Mutating an antibody Fv against a Campylobacterales DUF255 protein

The target is a DUF255 domain-containing protein from Campylobacterales, possibly just one domain of it. The site is mostly loops and helices, with a mix of charged, polar and hydrophobic side chains.

Target sequence: MRLSFILMIFASLLFGEHIRWQSDFEKTLIEAKKEQKDILLLVLKRDCKDCKNIFRDIFTDKEVTKRVNDKYISIVVFFEAKDSYPVELFYTQQFPALFFVSRKDELFLNAPLFGAFTKESLLNSL

Starting Fv: VH: EVQLVQSGAEVKKPGASVKVSCKASGYTLTSLWSHWVRQAPGQGLEWIGGIIPKYGRAKYRQKFQGRVTMTADTSTSTVYMELSSLRSEDTAVYYCARSLYLERGGKPSIVMVVWGQGTLVTVSS VL: DVQVTQSPSSLSASVGDRVTITCRSSQSSYTQNQVNFLSWYLHKPGKAPQLLIYEVKYLFSGVPDRFSGSGSGTDFTLTISSLQPEDFATYYCMQLWFNTRTFGQGTKVEIK

The predicted pose of the binder on its target:
Amino acid sequence: MRLSFILMIFASLLFGEHIRWQSDFEKTLIEAKKEQKDILLLVLKRDCKDCKNIFRDIFTDKEVTKRVNDKYISIVVFFEAKDSYPVELFYTQQFPALFFVSRKDELFLNAPLFGAFTKESLLNSL
Amino acid sequence: EVQLVQSGAEVKKPGASVKVSCKASGYTLTSLWSHWVRQAPGQGLEWIGGIIPKYGRAKYRQKFQGRVTMTADTSTSTVYMELSSLRSEDTAVYYCARSLYLERGGKPSIVMVVWGQGTLVTVSS
Amino acid sequence: DVQVTQSPSSLSASVGDRVTITCRSSQSSYTQNQVNFLSWYLHKPGKAPQLLIYEVKYLFSGVPDRFSGSGSGTDFTLTISSLQPEDFATYYCMQLWFNTRTFGQGTKVEIK
């Protein structure tokens, strides 16, 4: 077994797929246009159990992270920080809320997902 | 309390442009929409578009795309609407409006609530 | 863009009458984000529009409880249970999408 192949396997394990969550909407839009990707926008509420569970359990899944990273620049925002993102465009009373956002016109590419959505429902929307 | 004061009435010829201003006083969130709505004589209300002042991001109803430009100056709390290539059917009262943050039993809502006094724009040959 | 149609375009009524106005949109706001973003406005000549009802059924602060809203999906209703002299006006529904707002064509309520 060649040493370079073993090193590639170890590097792959060390750099495992993960979602790099942005927090600034303007910078996310600039990066999305530069990389020719769309935007995955996750709206959370503080003290939200489903928010913690979805963030921990769904967005750590390797298939989810690969599909998301292939297509989207990802951003997470908190509803309570209303001046931090265009809250009226992504308004919701259900949390968490996940929006599939066009980099071109900020319309929705797919129906949003709300609450404790499943891995399967997310993968079907990616 | 939020109040919106618009610029005065204008008379224009076909093919000209008009720029209407809308100054807010009182507290407003800069990440909420500022809207423009018009009413032509004998017609209903028509949403033209809106701008989010913090981001300078505007969206327009498709029929106005290419003829309307909305801008904001957050340092003066003023938004503007410029409509170009004016036609007689653009004769209308033009209103600005702002969304506000409302609470209902601890549940927040964002609603278009505050309106300016209106600006009559007359387009005649 | 979303199309919004009101019915009737006008009606004549007397003080004390029950008035019903309907609004149909070409697209359900519920499927957008699980909230119905339909509002009702009152508009009198020479005045700015006034919000009556937001999110289908919630009265704006200071609006009398003779006004009520109902509906779901694409079909919505404004009801005035006992019409008052100050209620003679034009009424508009408005459907809100994140990127667009669409008013119905209006319903003029006139004195009989």
């Amino acid at each position: 077994m060649r040493l370079s192949f073993i090193l590639m396997i170890f590097a792959s394990l060390l750099f495992g797929e993960h979602i790099r969550w942005q927090s600034d909407f303007e910078k996310t839009l600039i990066e999305a246009k530069k990389e020719q990707k769309d935007i995955l926008l996750l709206v959370l509420k503080r003290d939200c159990k489903d928010c913690k569970n979805i963030f921990r359990d769904i967005f750590t899944d390797k298939e989810v992270t690969k599909r998301v990273n292939d297509k989207y620049i990802s951003i997470v925002v908190f509803f309570e920080a209303k001046d931090s993102y265009p809250v009226e465009l992504f308004y919701t009373q259900q949390f968490p809320a996940l929006f599939f956002v066009s980099r071109k016109d900020e319309l929705f590419l797919n129906a949003p997902l709300f609450g404790a959505f499943t891995k399967e429902s997310l993968l079907n929307s990616l | 309390e939020v109040q919106l004061v618009q610029s005065g009435a204008e008379v224009k010829k076909p093919g000209a442009s008009v720029k209407v201003s809308c100054k807010a006083s009182g507290y407003t969130l800069t990440s909420l929409w500022s809207h423009w709505v018009r009413q032509a004589p004998g017609q209903g209300l028509e949403w033209i578009g809106g701008i989010i002042p913090k981001y300078g991001r505007a969206k327009y109803r498709q029929k106005f795309q290419g003829r309307v430009t909305m801008t904001a100056d957050t340092s003066t709390s003023t938004v503007y609407m410029e409509l170009s290539s004016l036609r007689s059917e653009d004769t209308a009262v033009y209103y600005c409006a702002r969304s506000l943050y409302l609470e209902r039993g601890g549940k927040p809502s964002i609603v278009m609530v505050v309106w300016g006094q209106g600006t009559l724009v007359t387009v005649s040959s | 863009d979303v199309q919004v149609t009101q019915s009737p375009s006008s009606l004549s009524a007397s003080v004390g009458d029950r008035v019903t106005i309907t609004c149909r949109s070409s697209q359900s706001s519920y499927t957008q984000n699980q909230v119905n973003f339909l509002s009702w406005y009152l508009h009198k000549p020479g005045k700015a529009p006034q919000l009556l009802i937001y999110e289908v059924k919630y009265l704006f602060s200071g609006v009398p409880d003779r006004f009520s809203g109902s509906g779901s999906g694409t079909d919505f209703t404004l009801t005035i249970s006992s019409l008052q002299p100050e209620d003679f006006a034009t009424y508009y529904c408005m459907q809100l999408w994140f990127n667009t707002r669409t008013f119905g064509q209006g319903t003029k309520v006139e004195i009989k």

All structures here are modeled, and every verdict on binding is a prediction drawn from them, not a measurement. H: and L: mark the binder's heavy and light chains, and residues without a prefix belong to the target. Numbering runs sequentially along each chain rather than following an antibody scheme.

Trial 1 sets L:Q34G against the starting design, the first parent, and predicted binding is indistinguishable. This CDR-L1 glutamine hydrogen bonds to Q94 and lies against Q94 and F114, while glycine only grazes them. Those contacts seem dispensable in this background, and the parent stays.

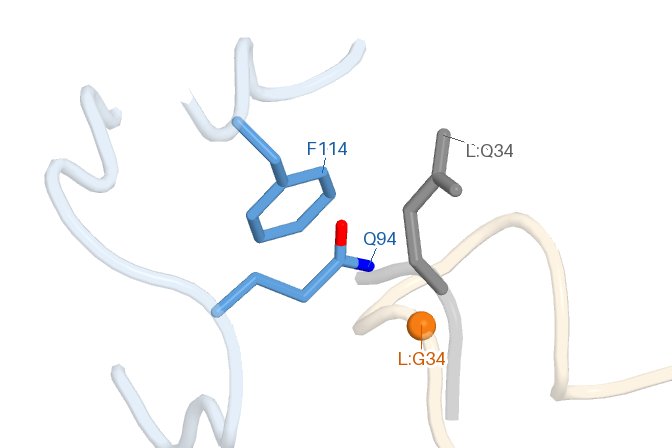
L:Q34G near Q94 and F114, with the old side chain gray, the new one orange and target residues blue. In every panel, a dashed line is a polar contact in that particular model; the description keeps to bonds found in a majority of the models.

With L:N99H in trial 2, the binder is predicted to hold the target more firmly. The asparagine in CDR-L3 rests on L89, whereas histidine makes only glancing contact with L89, D105 and L107. The contacts don't explain the gain, but the mutation is carried forward.

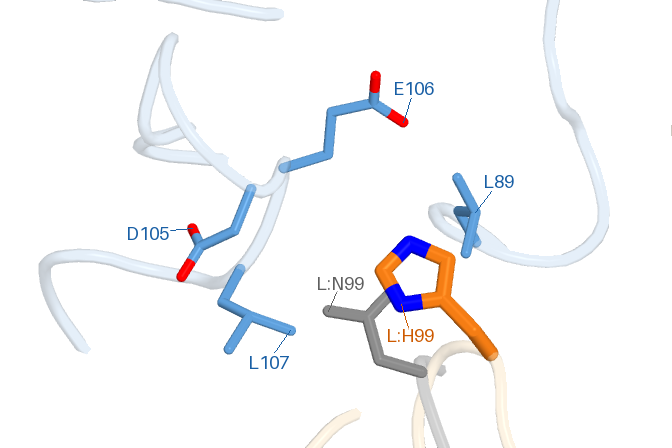
L:N99H with L89, D105, E106 and L107.

If L:N33T is introduced, as in trial 3, binding is expected to stay about the same. The CDR-L1 asparagine hydrogen bonds to the Y91 backbone, and threonine merely brushes F108. Elsewhere L:H99 settles against L107 while L:Q32 leaves F108, so gains and losses may cancel. The parent is unchanged.

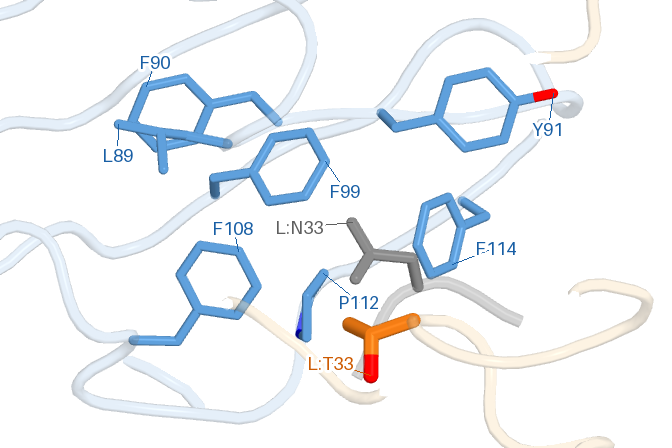
L:N33T amid target residues including Y91, F108 and F114.

In trial 4, predicted binding under H:P108Y is preserved. The CDR-H3 proline sits against F79 and hydrogen bonds to Y91 through its backbone. Tyrosine keeps both, adding contact with K82 and a backbone bond to Q93. Covering more surface here apparently earns little, and proline stays.

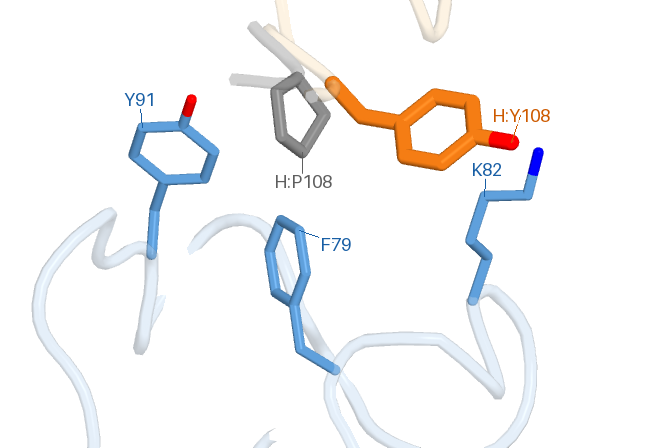
H:P108Y beside F79, K82 and Y91.

As for H:P108E in trial 5, the modeled binder grips the target far more tightly. Glutamate gives up the F79 and Y91 contacts for a salt bridge with K82 and a backbone bond to Q93. Since tyrosine also reaches K82 and Q93 without benefit, the negative charge is the likely difference. The surroundings shift too: the H:I110 backbone bonds to Y91, H:K59 meets L89 and L:Y30 meets F108, while L:N33 loses its Y91 bond. This variant becomes the parent.

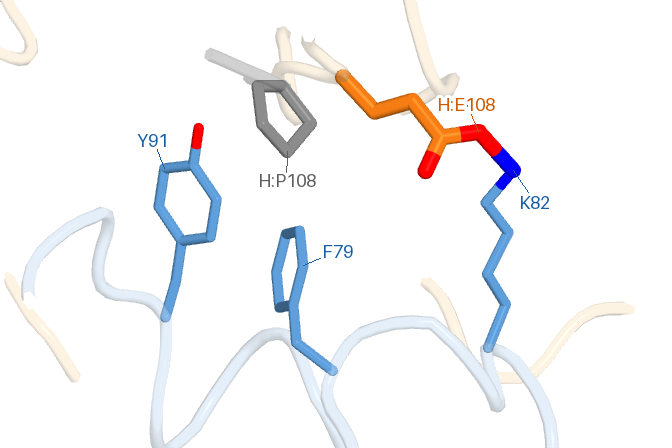
H:P108E beside F79, K82 and Y91.

Under L:N33T in trial 6, now on the new parent, predicted affinity goes down. Here the asparagine lies against Q94 and F114 and hydrogen bonds to Q94. Threonine keeps the packing but loses the bond, plausibly because its hydroxyl has less reach than the amide. L:F37, L:L96 and L:F98 also lose contacts. A mutation that is neutral in trial 3 carries a cost once the residue has different partners, and it is dropped.

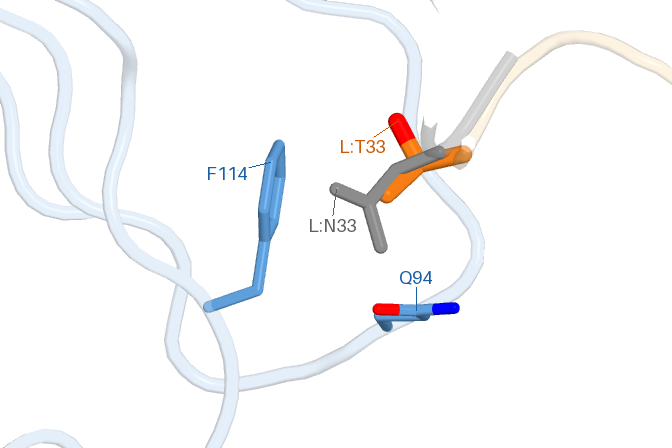
L:N33T next to Q94 and F114.

Trial 7 compares H:W33F with the parent, and its computed binding is inferior. Either ring at this CDR-H1 position lies against E88 and L89, with a backbone bond to E88, so the local contacts don't explain the loss. The effect may be indirect, as L:Y30 leaves F108 and N110, and L:F98 leaves L89. Tryptophan stays.

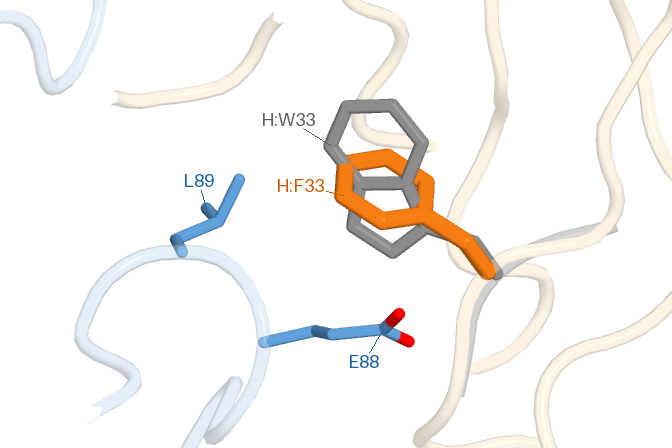
H:W33F with E88 and L89.

With L:Q34G in trial 8, the binder is predicted to hold the target far less firmly. In this parent the glutamine hydrogen bonds to the Y91 backbone. Glycine makes no lasting contact, and L:Y30 comes away from F108, N110 and A111. In contrast to trial 1, the glutamine now seems to help hold CDR-L1 in place, and it is retained.

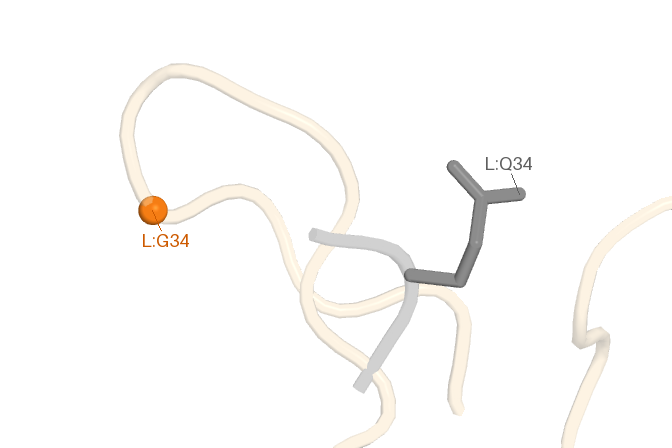
L:Q34G with the old binder laid onto the new pose, and no target residue near enough to draw.

If L:Y30L is introduced, as in trial 9, binding is expected to weaken greatly. The CDR-L1 tyrosine spreads across F108, N110 and A111. Leucine finds no stable contact, and L:N33 loses Q94 as well. Hydrophobicity alone seems insufficient, perhaps because the patch needs the ring's reach and flat face. The parent stands.

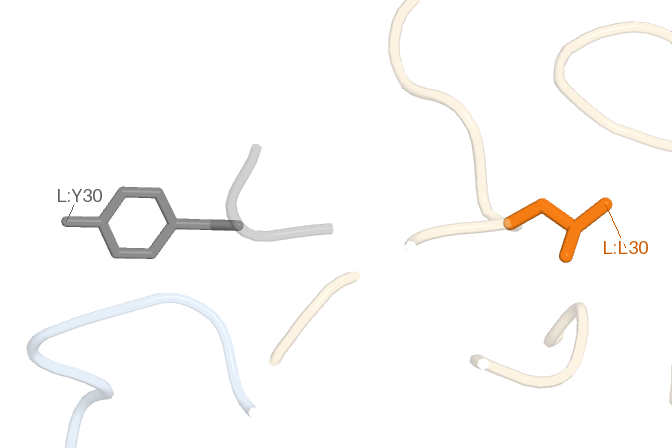
L:Y30L with the old binder overlaid on the new pose, and no target residue within drawing range.

In trial 10, modeled binding under L:V35Q is preserved. The CDR-L1 valine has no persistent contact, while glutamine hydrogen bonds to T92 and the backbones of Q93 and Q94. However, L:Y30 loses its whole patch. The new bonds may simply pay for the lost packing, and the mutation is not kept.

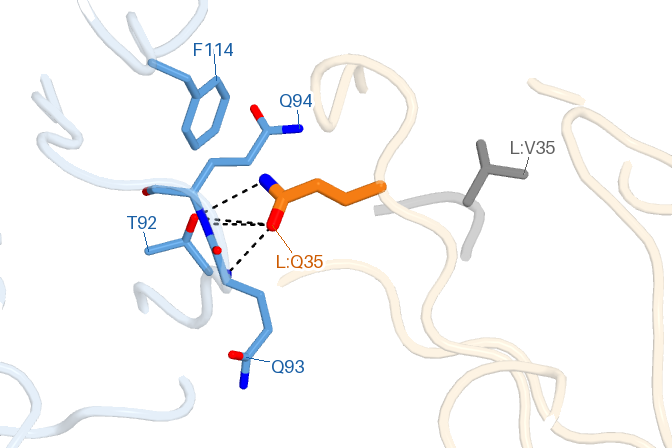
L:V35Q with T92, Q93, Q94 and F114, the old binder laid onto the new pose.

As for H:Y55R in trial 11, the variant is predicted to bind far more loosely. The CDR-H2 tyrosine rests on E26, Y85 and P86 and bonds to the Y85 backbone. Arginine still meets Y85 and P86, forms a salt bridge with E26, and bonds to the D83 and S84 backbones. But H:K54 loses its D83 bond and H:K59 its E106 salt bridge. Another positive charge may disturb a loop already carrying H:K54, H:R57 and H:K59. Tyrosine stays.

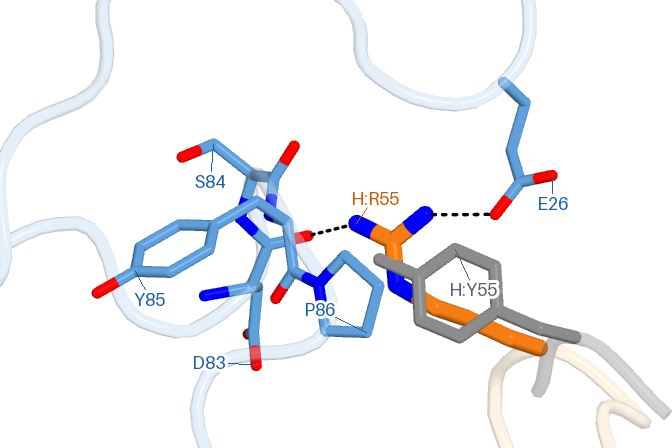
H:Y55R among E26, D83, S84, Y85 and P86.

Under L:E55P in trial 12, predicted affinity goes down sharply. The CDR-L2 glutamate hydrogen bonds to Y91. The variant cannot be placed reliably on the target, so its contacts are unknown. Proline cannot make that side-chain bond and might distort the loop, though that is conjecture. The mutation is dropped.

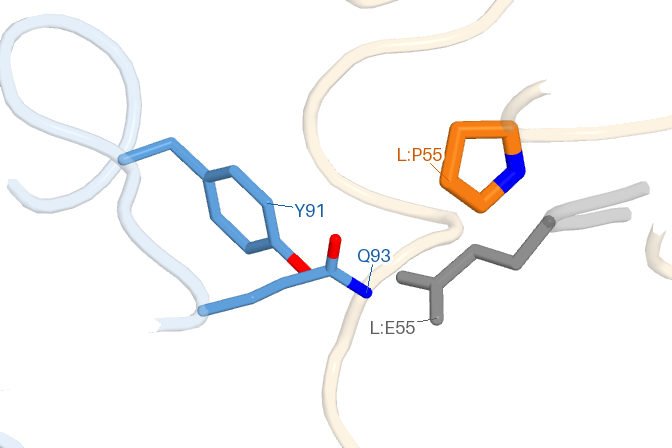
L:E55P with Y91 and Q93.

Trial 13 sets H:R57T against the parent, and its predicted binding is far inferior. The CDR-H2 arginine forms salt bridges with both E26 and E106. Threonine touches L89 and hydrogen bonds to E106, but a short neutral side chain is probably a poor substitute between these acids. Arginine stays.

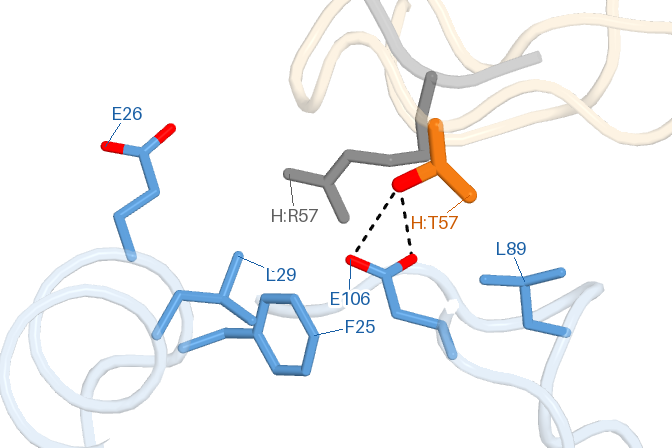
H:R57T with F25, E26, L29, L89 and E106.

With H:R57H in trial 14, the modeled binder holds the target far less firmly. Histidine lies against F25 and L29 and makes neither of arginine's salt bridges. It is shorter and mostly uncharged at neutral pH, so both replacements suggest a need for a long, positive side chain. The parent is kept.

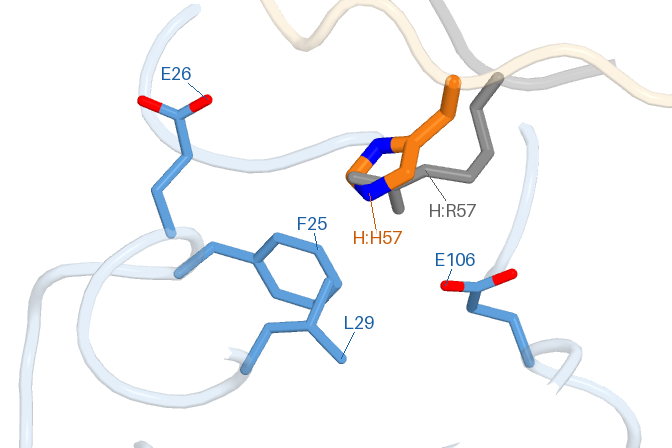
H:R57H with F25, E26, L29 and E106.

If L:Y30D is introduced, as in trial 15, binding is expected to weaken greatly. Aspartate keeps none of tyrosine's contacts with F108, N110 and A111, and L:N33 again loses Q94. Because leucine fares similarly, the missing ring is a simpler explanation than the added charge. Tyrosine stays.

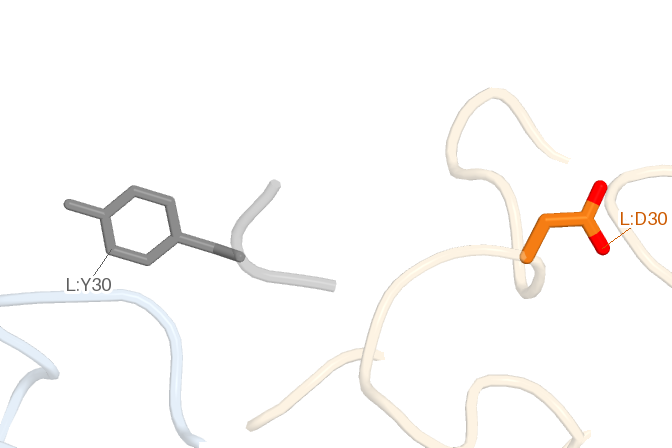
L:Y30D with the old binder laid onto the new pose, and no target residue close enough to show.

The best design overall comes from trial 5 and carries L:N99H and H:P108E. It is predicted to bind far better than the start, and its interface is modeled with confidence.

Final Fv: VH: EVQLVQSGAEVKKPGASVKVSCKASGYTLTSLWSHWVRQAPGQGLEWIGGIIPKYGRAKYRQKFQGRVTMTADTSTSTVYMELSSLRSEDTAVYYCARSLYLERGGKESIVMVVWGQGTLVTVSS VL: DVQVTQSPSSLSASVGDRVTITCRSSQSSYTQNQVNFLSWYLHKPGKAPQLLIYEVKYLFSGVPDRFSGSGSGTDFTLTISSLQPEDFATYYCMQLWFHTRTFGQGTKVEIK

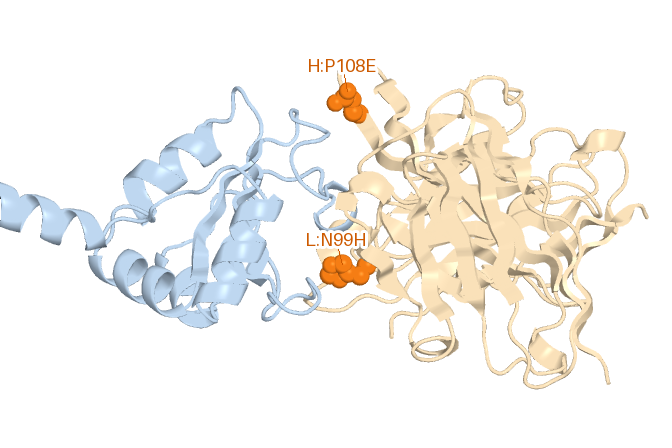
The final complex, with the target pale blue, the binder pale orange and the side chains changed by L:N99H and H:P108E as orange spheres.

Against this target, the predictions favor well-placed charges: glutamate at H:108 facing K82, and arginine at H:57 between E26 and E106. They favor aromatic side chains on the neighboring surfaces, with tryptophan at H:33 over E88 and L89, tyrosine at H:55 on Y85 and P86, and tyrosine at L:30 on F108. Histidine is preferred to asparagine at L:99, where in the final model it nestles against L89, L107 and F108 and bonds to the L89 and E106 backbones. Along Y91 to Q94, they favor keeping the hydrogen-bonding side chains of L:N33, L:Q34 and L:E55.

The predictions argue against shrinking those aromatics, removing the charge at H:57, or placing arginine at H:55 or proline at L:55. They also suggest weighing each new contact against those it displaces, and rechecking a harmless-looking CDR-L1 mutation whenever the parent changes.